Client: The target is a Bacteroidota protein containing a chaperone DnaJ C-terminal domain. Its site combines a largely hydrophobic helical surface with nearby acidic residues.

Target sequence: MIIKLSTCPKRRVRATSGIADDPDFKREGNNLYANTPLDLFTAVLGGEISINAFDTKVKLKVPAGTQTGTKIKLKGKGFPVYKNENRFGDLYITYILRIPQNLTDHEKEMFFELSQLLKSA

Starting 88-residue minibinder: SKRERAKIDARIYALLGDILESMARREGVLEEPRVQRALRESRRRARRYRKAAEKGEATKRHRRRAKKAMMRFREVVFEAIDEAERAQ

Structure prediction before any mutation:
């Protein structure tokens, strides 16, 4: 019995390198499709997030202002093609924006000021 | 104006850092040494950027460093939260 069986279709590996949640993925042929949580700070400022896919870490560069539902294609990051070791399918990522919940009154005031600054920008 | 834009950007980074700090406190991870170190660096770079922007001297380097420190703080906070959840 393999410890934890992290490659088993039971559960995803939990967050890595600052990502709060693991992505969900599905396979179609040699291609992978995954919904990836995207925190508010990364979406606003831009930056990098990391996800695990089949024990491989994939870094995603996120432009500032990225919206929820944004789709990106990572060429060659899918499954290898049967009997062709030089060919791989692709990984398709859809960002799912995560908005902070259960804000205090002070935090709500800070978000209000932020919204006003973004309008004047 | 370029100066006014820099002031707005510097304030945005400061506000985002403050929000992240408040979240870390609510989640019970703010007092961890690694989180405190990242918080101090994020604050230092945001203060430098704000002061430079007020003087009309802010550069892309100021913005880049403030962003980098804040995003590192974000990373450390979320890692700490995730580890606390797994310990339950």
């Amino acid at each position: 019995m393999i410890i934890k069986l992290s490659t088993c279709p039971k559960r995803r590996v939990r967050a890595t390198s600052g990502i709060a949640d693991d992505p969900d993925f599905k396979r179609e042929g040699n291609n992978l499709y995954a919904n990836t949580p995207l925190d508010l700070f990364t979406a606003v400022l831009g930056g990098e997030i990391s996800i695990n896919a089949f024990d491989t870490k994939v870094k995603l560069k996120v432009p500032a202002g990225t919206q929820t539902g944004t789709k990106i294609k990572l060429k060659g990051k899918g499954f290898p093609v049967y009997k062709n070791e030089n060919r791989f399918g692709d990984l398709y990522i859809t960002y799912i924006l995560r908005i902070p919940q259960n804000l205090t009154d002070h935090e709500k005031e800070m978000f209000f000021e932020l919204s006003q600054l973004l309008k004047s920008a | 104006s370029k100066r006014e834009r820099a002031k707005i950007d510097a304030r945005i980074y400061a506000l985002l850092g403050d929000i992240l700090e408040s979240m870390a406190r609510r989640e019970g991870v703010l007092e961890e040494p690694r989180v405190q170190r990242a918080l101090r660096e994020s604050r230092r770079r945001a203060r430098r950027y704000r002061k430079a922007a007020e003087k009309g001297e802010a550069t892309k380097r100021h913005r880049r460093r403030a962003k980098k420190a804040m995003m590192r703080f974000r990373e450390v906070v979320f890692e700490a939260i995730d580890e606390a959840e797994r310990a339950q």

Consultant: All structures here, and all verdicts on whether binding rises, falls or holds, are computed rather than measured. The binder's helix 1 lies along target Met110, Phe111, Leu114 and Leu117, while helix 3 meets target Asp39, Phe41, Thr42 and Leu45. Each round alters the template, meaning the best design so far.

Client: Which binds more strongly, I12A with S22E or the starting template?

Consultant: The template, by prediction. Binder Ile12 rests against target Leu114 and Leu117, which alanine hardly reaches. Binder Ser22 hydrogen-bonds to target Glu107; glutamate loses that bond and puts one acid against another. Either substitution could be responsible.

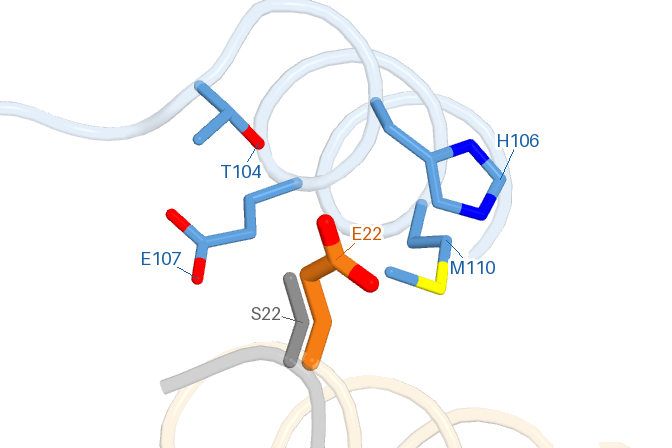
S22E near target His106, Glu107 and Met110, with the old side chain gray, the new one orange and target residues blue. The close-ups each come from a single predicted structure, whose polar contacts are dashed; the text counts only contacts that most of the models share.

Client: Does L16I with A84K make the binder more or less effective?

Consultant: More effective in the model, so both enter the template. Binder Ile16 keeps leucine's contacts with target Phe41 and Leu45 and adds Leu114, although binder Met23 and Met71 leave Phe41. Position 84 has no steady target contact either way, so isoleucine's different branching is the likelier explanation, but it is not tested alone.

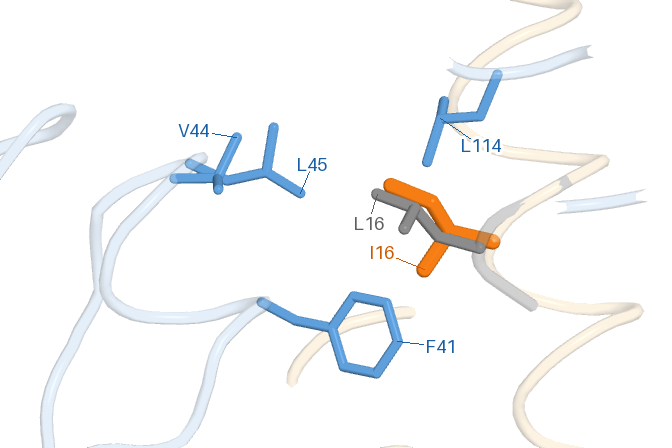
L16I among target Phe41, Leu45 and Leu114.

Client: How do I12A and S22V affect the thermodynamic favourability of binding?

Consultant: It is predicted to fall sharply. No reliable bound arrangement emerges, so the new contacts are unknown. Presumably alanine again gives up packing against the target leucines, while valine lacks the hydroxyl that binder Ser22 offers target Glu107.

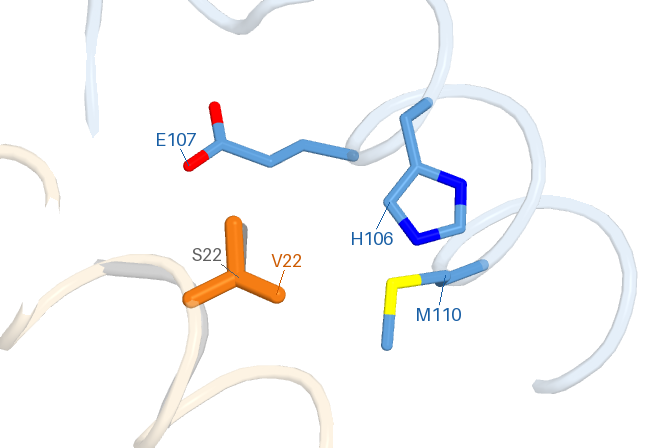
S22V with target His106, Glu107 and Met110.

Client: How does I12V with I19M fare against the template?

Consultant: It is expected to fare worse. Binder Val12 still meets target Leu114 and Leu117, and Met19 adds target Phe41 and Leu114 to isoleucine's Met110 and Phe111. Those contacts do not explain the decline. Valine may fill its space less well, or flexible methionine may cost more to hold still.

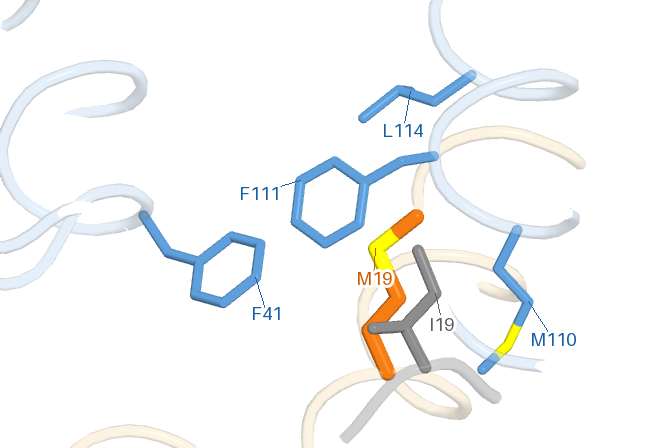
I19M among target Phe41, Met110, Phe111 and Leu114.

Client: Is K67R with M71L likely to strengthen binding?

Consultant: No, predicted binding is much weaker. Binder Lys67 both lies against target Leu45 and hydrogen-bonds to its backbone, whereas arginine keeps only the bond. Binder Leu71 meets Leu45 in place of methionine's partner, target Thr42. Both substitutions preserve chemical character, which suggests that shape matters here.

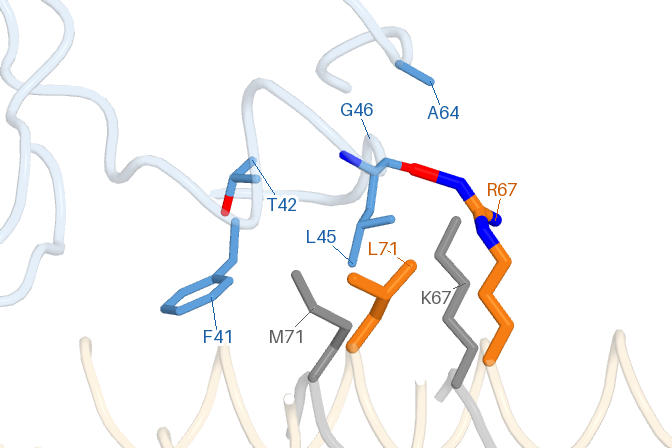
M71L and K67R near target Thr42, Leu45 and Gly46.

Client: Rank E75D against the template.

Consultant: The template is modelled as the stronger binder. Neither glutamate nor aspartate at binder position 75 touches the target steadily, so the contacts give no reason. Aspartate's lower helix propensity is one possibility.

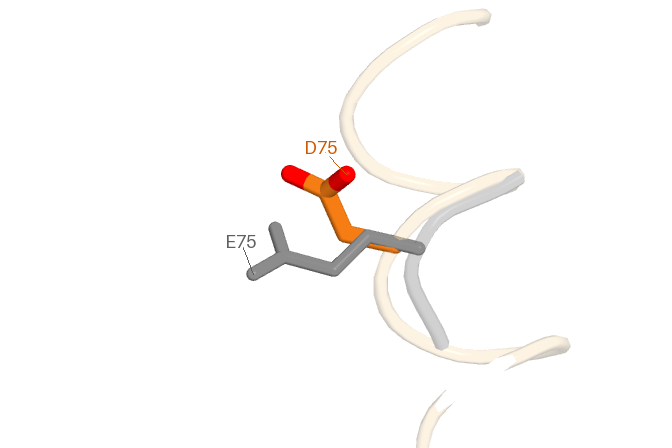
E75D, with no target residue close enough to draw.

Client: What does R74K do to the binder's effectiveness?

Consultant: Predicted binding improves, and Lys74 joins the template. Like arginine, it forms a salt bridge with target Asp39, hydrogen-bonds to Thr42 and leans on Phe41. Binder Met70 loses target Leu45, so the contacts show no obvious gain. The smaller charged group may simply fit more comfortably.

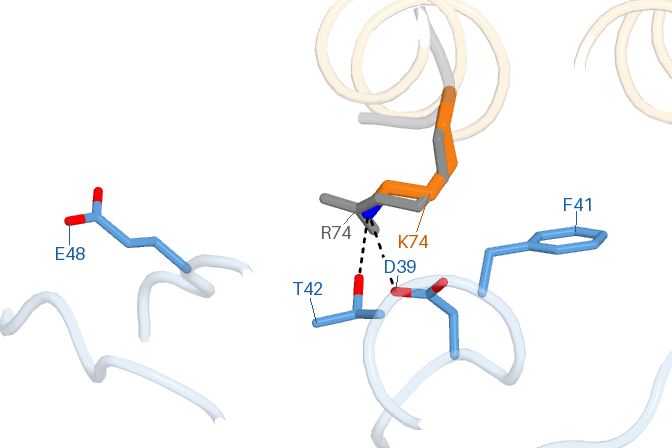
R74K beside target Asp39, Phe41 and Thr42.

Client: How does the favourability of binding respond to R26P?

Consultant: It drops in the prediction. Binder Arg26 forms a salt bridge with target Glu107, while proline makes no lasting target contact. Besides removing the charge, proline lacks a backbone amide hydrogen and may disturb helix 1.

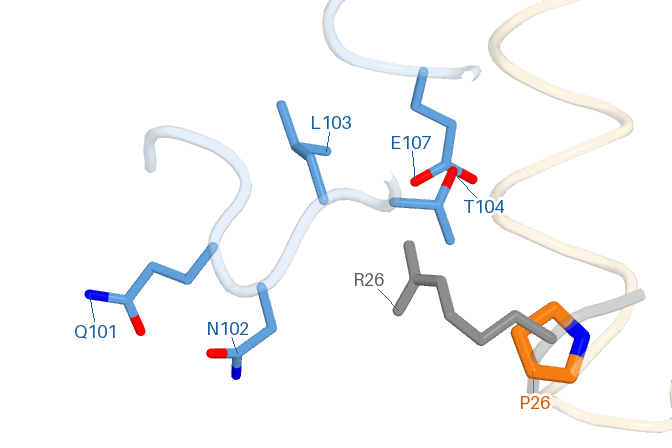
R26P near target Thr104 and Glu107.

Client: How does the round with I8T and K74F turn out?

Consultant: Far worse, by prediction, and the binder shifts on the target. Binder Thr8 keeps target Leu117 but loses Ser120. Binder Phe74 still touches target Asp39 and Phe41, but cannot supply lysine's salt bridge or its hydrogen bond to Thr42. Covering an acid with a nonpolar ring is plausibly costly, though Thr8 may share the blame.

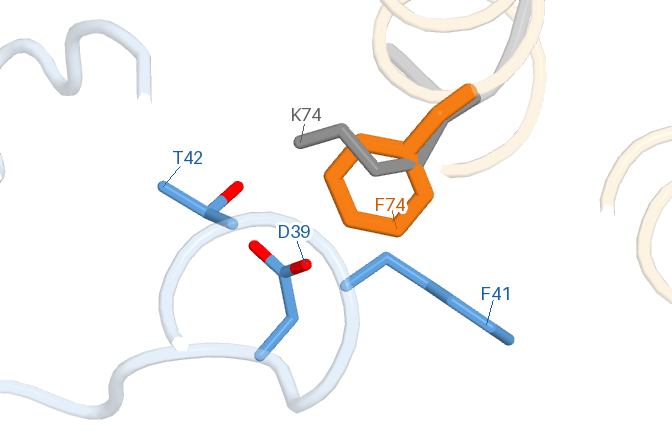
K74F beside target Asp39, Phe41 and Thr42.

Client: Is M71N likely to tighten binding?

Consultant: No, it is expected to weaken it greatly. Binder Met71 sits against target Thr42, whereas asparagine only grazes Gly46 and Gly47. As this is a lone substitution, the loss belongs to position 71, which appears to need methionine's long, nonpolar reach.

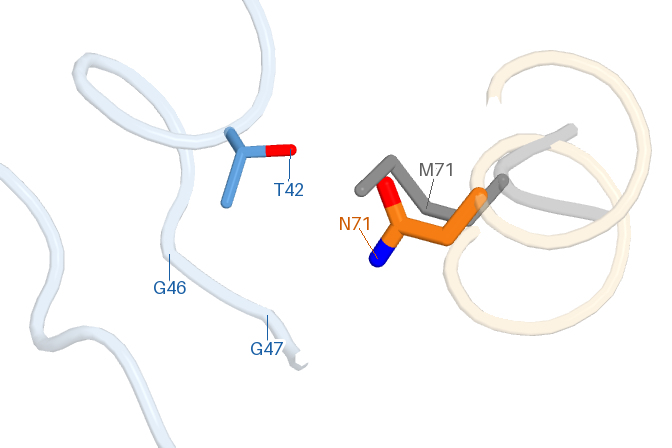
M71N with target Thr42, Gly46 and Gly47.

Client: Which is stronger, the template or K67Y with K74T?

Consultant: The prediction favors the template. Binder Tyr67 retains the packing and backbone bond to target Leu45, but drops lysine's bond to Gly46. Binder Thr74 touches only target Phe41, losing Asp39 and Thr42. New hydrophobic contacts elsewhere apparently fail to repay these polar losses.

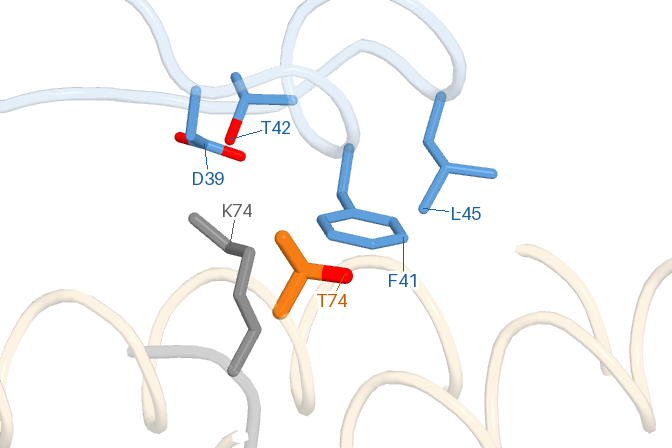
K74T near target Asp39, Phe41 and Thr42.

Client: Do M23I and R26Q leave the binder more or less effective?

Consultant: Less effective, as modelled. Target Glu107 loses both a backbone hydrogen bond involving binder Met23 and its salt bridge with Arg26. Instead, binder Ile23 meets target Phe41 and Gln26 meets target Thr104. Together with R26P, this suggests that a positive partner for Glu107 is worth keeping.

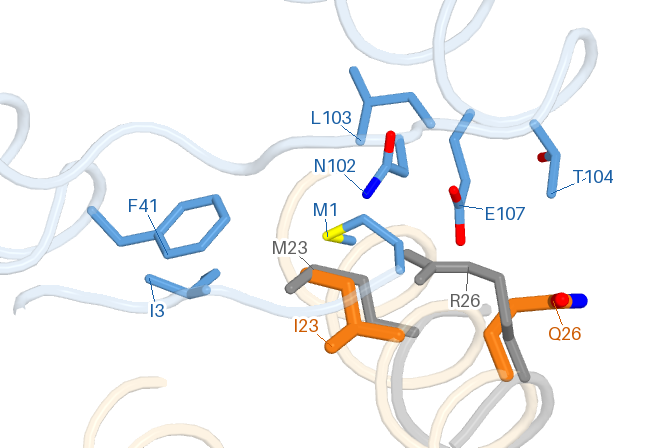
R26Q and M23I near target Phe41, Thr104 and Glu107.

Client: What happens to the favourability of binding with I16L and K74R?

Consultant: Computed favourability falls steeply. This round reverses two adopted substitutions. Binder Leu16 loses target Leu114, and Arg74 keeps its salt bridge to target Asp39 but no longer nestles against it. That agrees with the earlier gains, without showing how the loss divides.

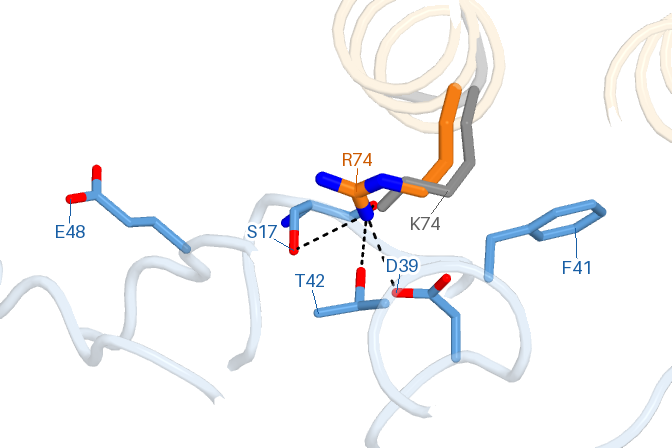
K74R beside target Asp39, Phe41 and Thr42.

Client: Briefly, how does E75D with F78Y compare with the template?

Consultant: It fares better in the prediction, and both are carried forward. Binder Phe78 contacts target Asp39 and Phe41, while Tyr78 contacts Asp39 and Arg98. Binder Asp82 also gains a salt bridge with Arg98, and Met23 reaches target Pro100. Position 75 still makes no steady contact, and E75D alone is unfavourable on an earlier template. Tyrosine therefore probably drives the gain, its hydroxyl suiting this charged patch.

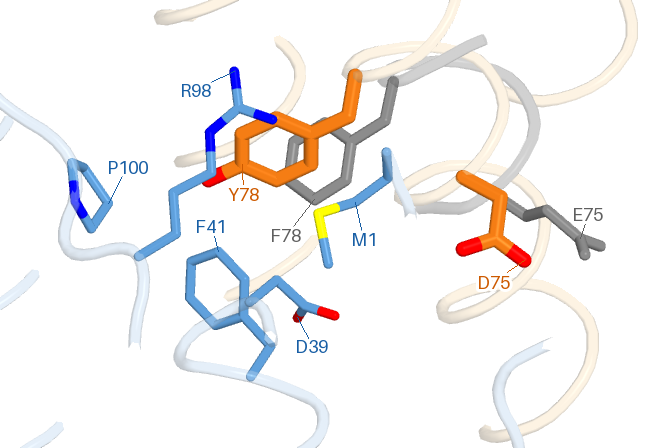
F78Y and E75D with target Asp39, Phe41, Arg98 and Pro100.

Client: Is D18E likely to strengthen binding?

Consultant: No, it is predicted to be about neutral, and the template stays. With either acid, binder position 18 only brushes target Met110, so the extra length seems to find nothing useful.

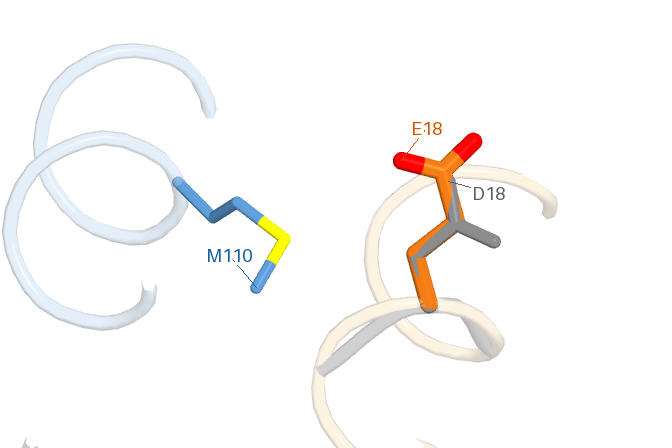
D18E near target Met110.

Client: Where does L15Y with I19W rank against the template?

Consultant: Far below it in predicted binding. Binder Leu15 contacts target Met110, Glu113 and Leu114, but tyrosine keeps only Glu113. Binder Trp19 spreads toward target Phe41, Pro100, Leu103 and Glu107 while losing Phe111. The salt bridge from binder Arg11 to Glu113 also goes. The rings are probably too bulky for this closely packed face.

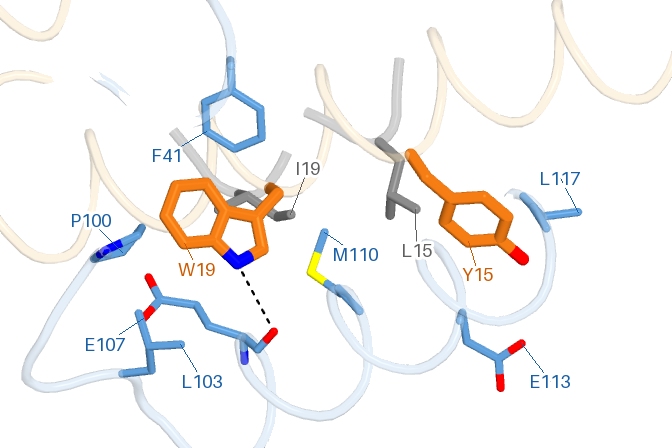
I19W and L15Y among target Phe41, Leu103, Met110 and Glu113.

Client: Do R5V and R11G change how effectively it binds?

Consultant: It is modelled as about equally effective, so neither is adopted. Binder Val5 loses arginine's hydrogen bond to the backbone of target Ala121. Binder Gly11 loses the salt bridge to target Glu113 and scarcely reaches Leu117. These peripheral interactions may be worth little, or a new contact between binder Ile8 and Ala121 may compensate.

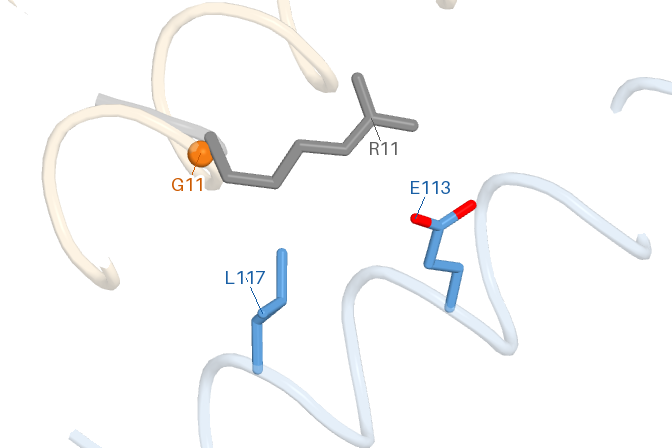
R11G near target Glu113 and Leu117.

Client: Which design is best overall?

Consultant: The one carrying L16I, R74K, E75D, F78Y and A84K, which is predicted to bind far better than the start.

Final sequence: SKRERAKIDARIYALIGDILESMARREGVLEEPRVQRALRESRRRARRYRKAAEKGEATKRHRRRAKKAMMRFKDVVYEAIDEKERAQ

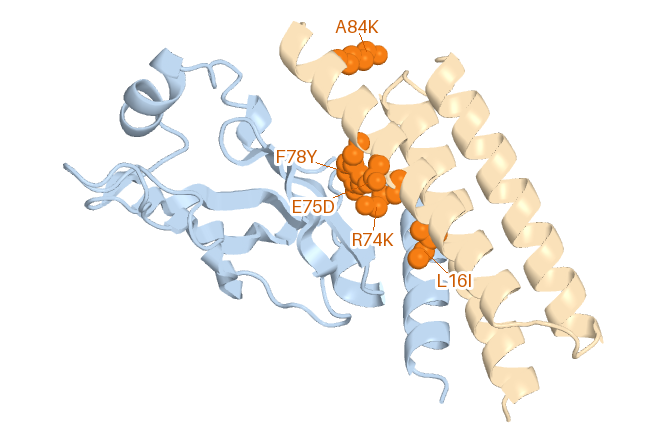
The whole final complex, with the target pale blue, the binder pale orange and side chains that differ from the start as orange spheres.

Client: What does this target want from a binder?

Consultant: On helix 1, the predictions favor medium-sized aliphatic side chains: Ile12, Leu15, Ile16 and Ile19, covering target Phe41, Leu45, Met110, Phe111, Leu114 and Leu117. Beside them, binder Ser22 and Arg26 give target Glu107 a hydrogen bond and a positive charge.

On helix 3, they favor Lys67 at the backbone of target Leu45 and Gly46, a long nonpolar Met71, and Lys74 for target Asp39 and Thr42. Binder Tyr78 and Asp82 extend the interface to target Arg98. Binder positions 5, 11 and 18 appear tolerant.

The predictions discourage shrinking position 12, placing large rings at 15 and 19, shortening 71, and removing the charge at 26 or 74, though several of these lessons rest on paired substitutions.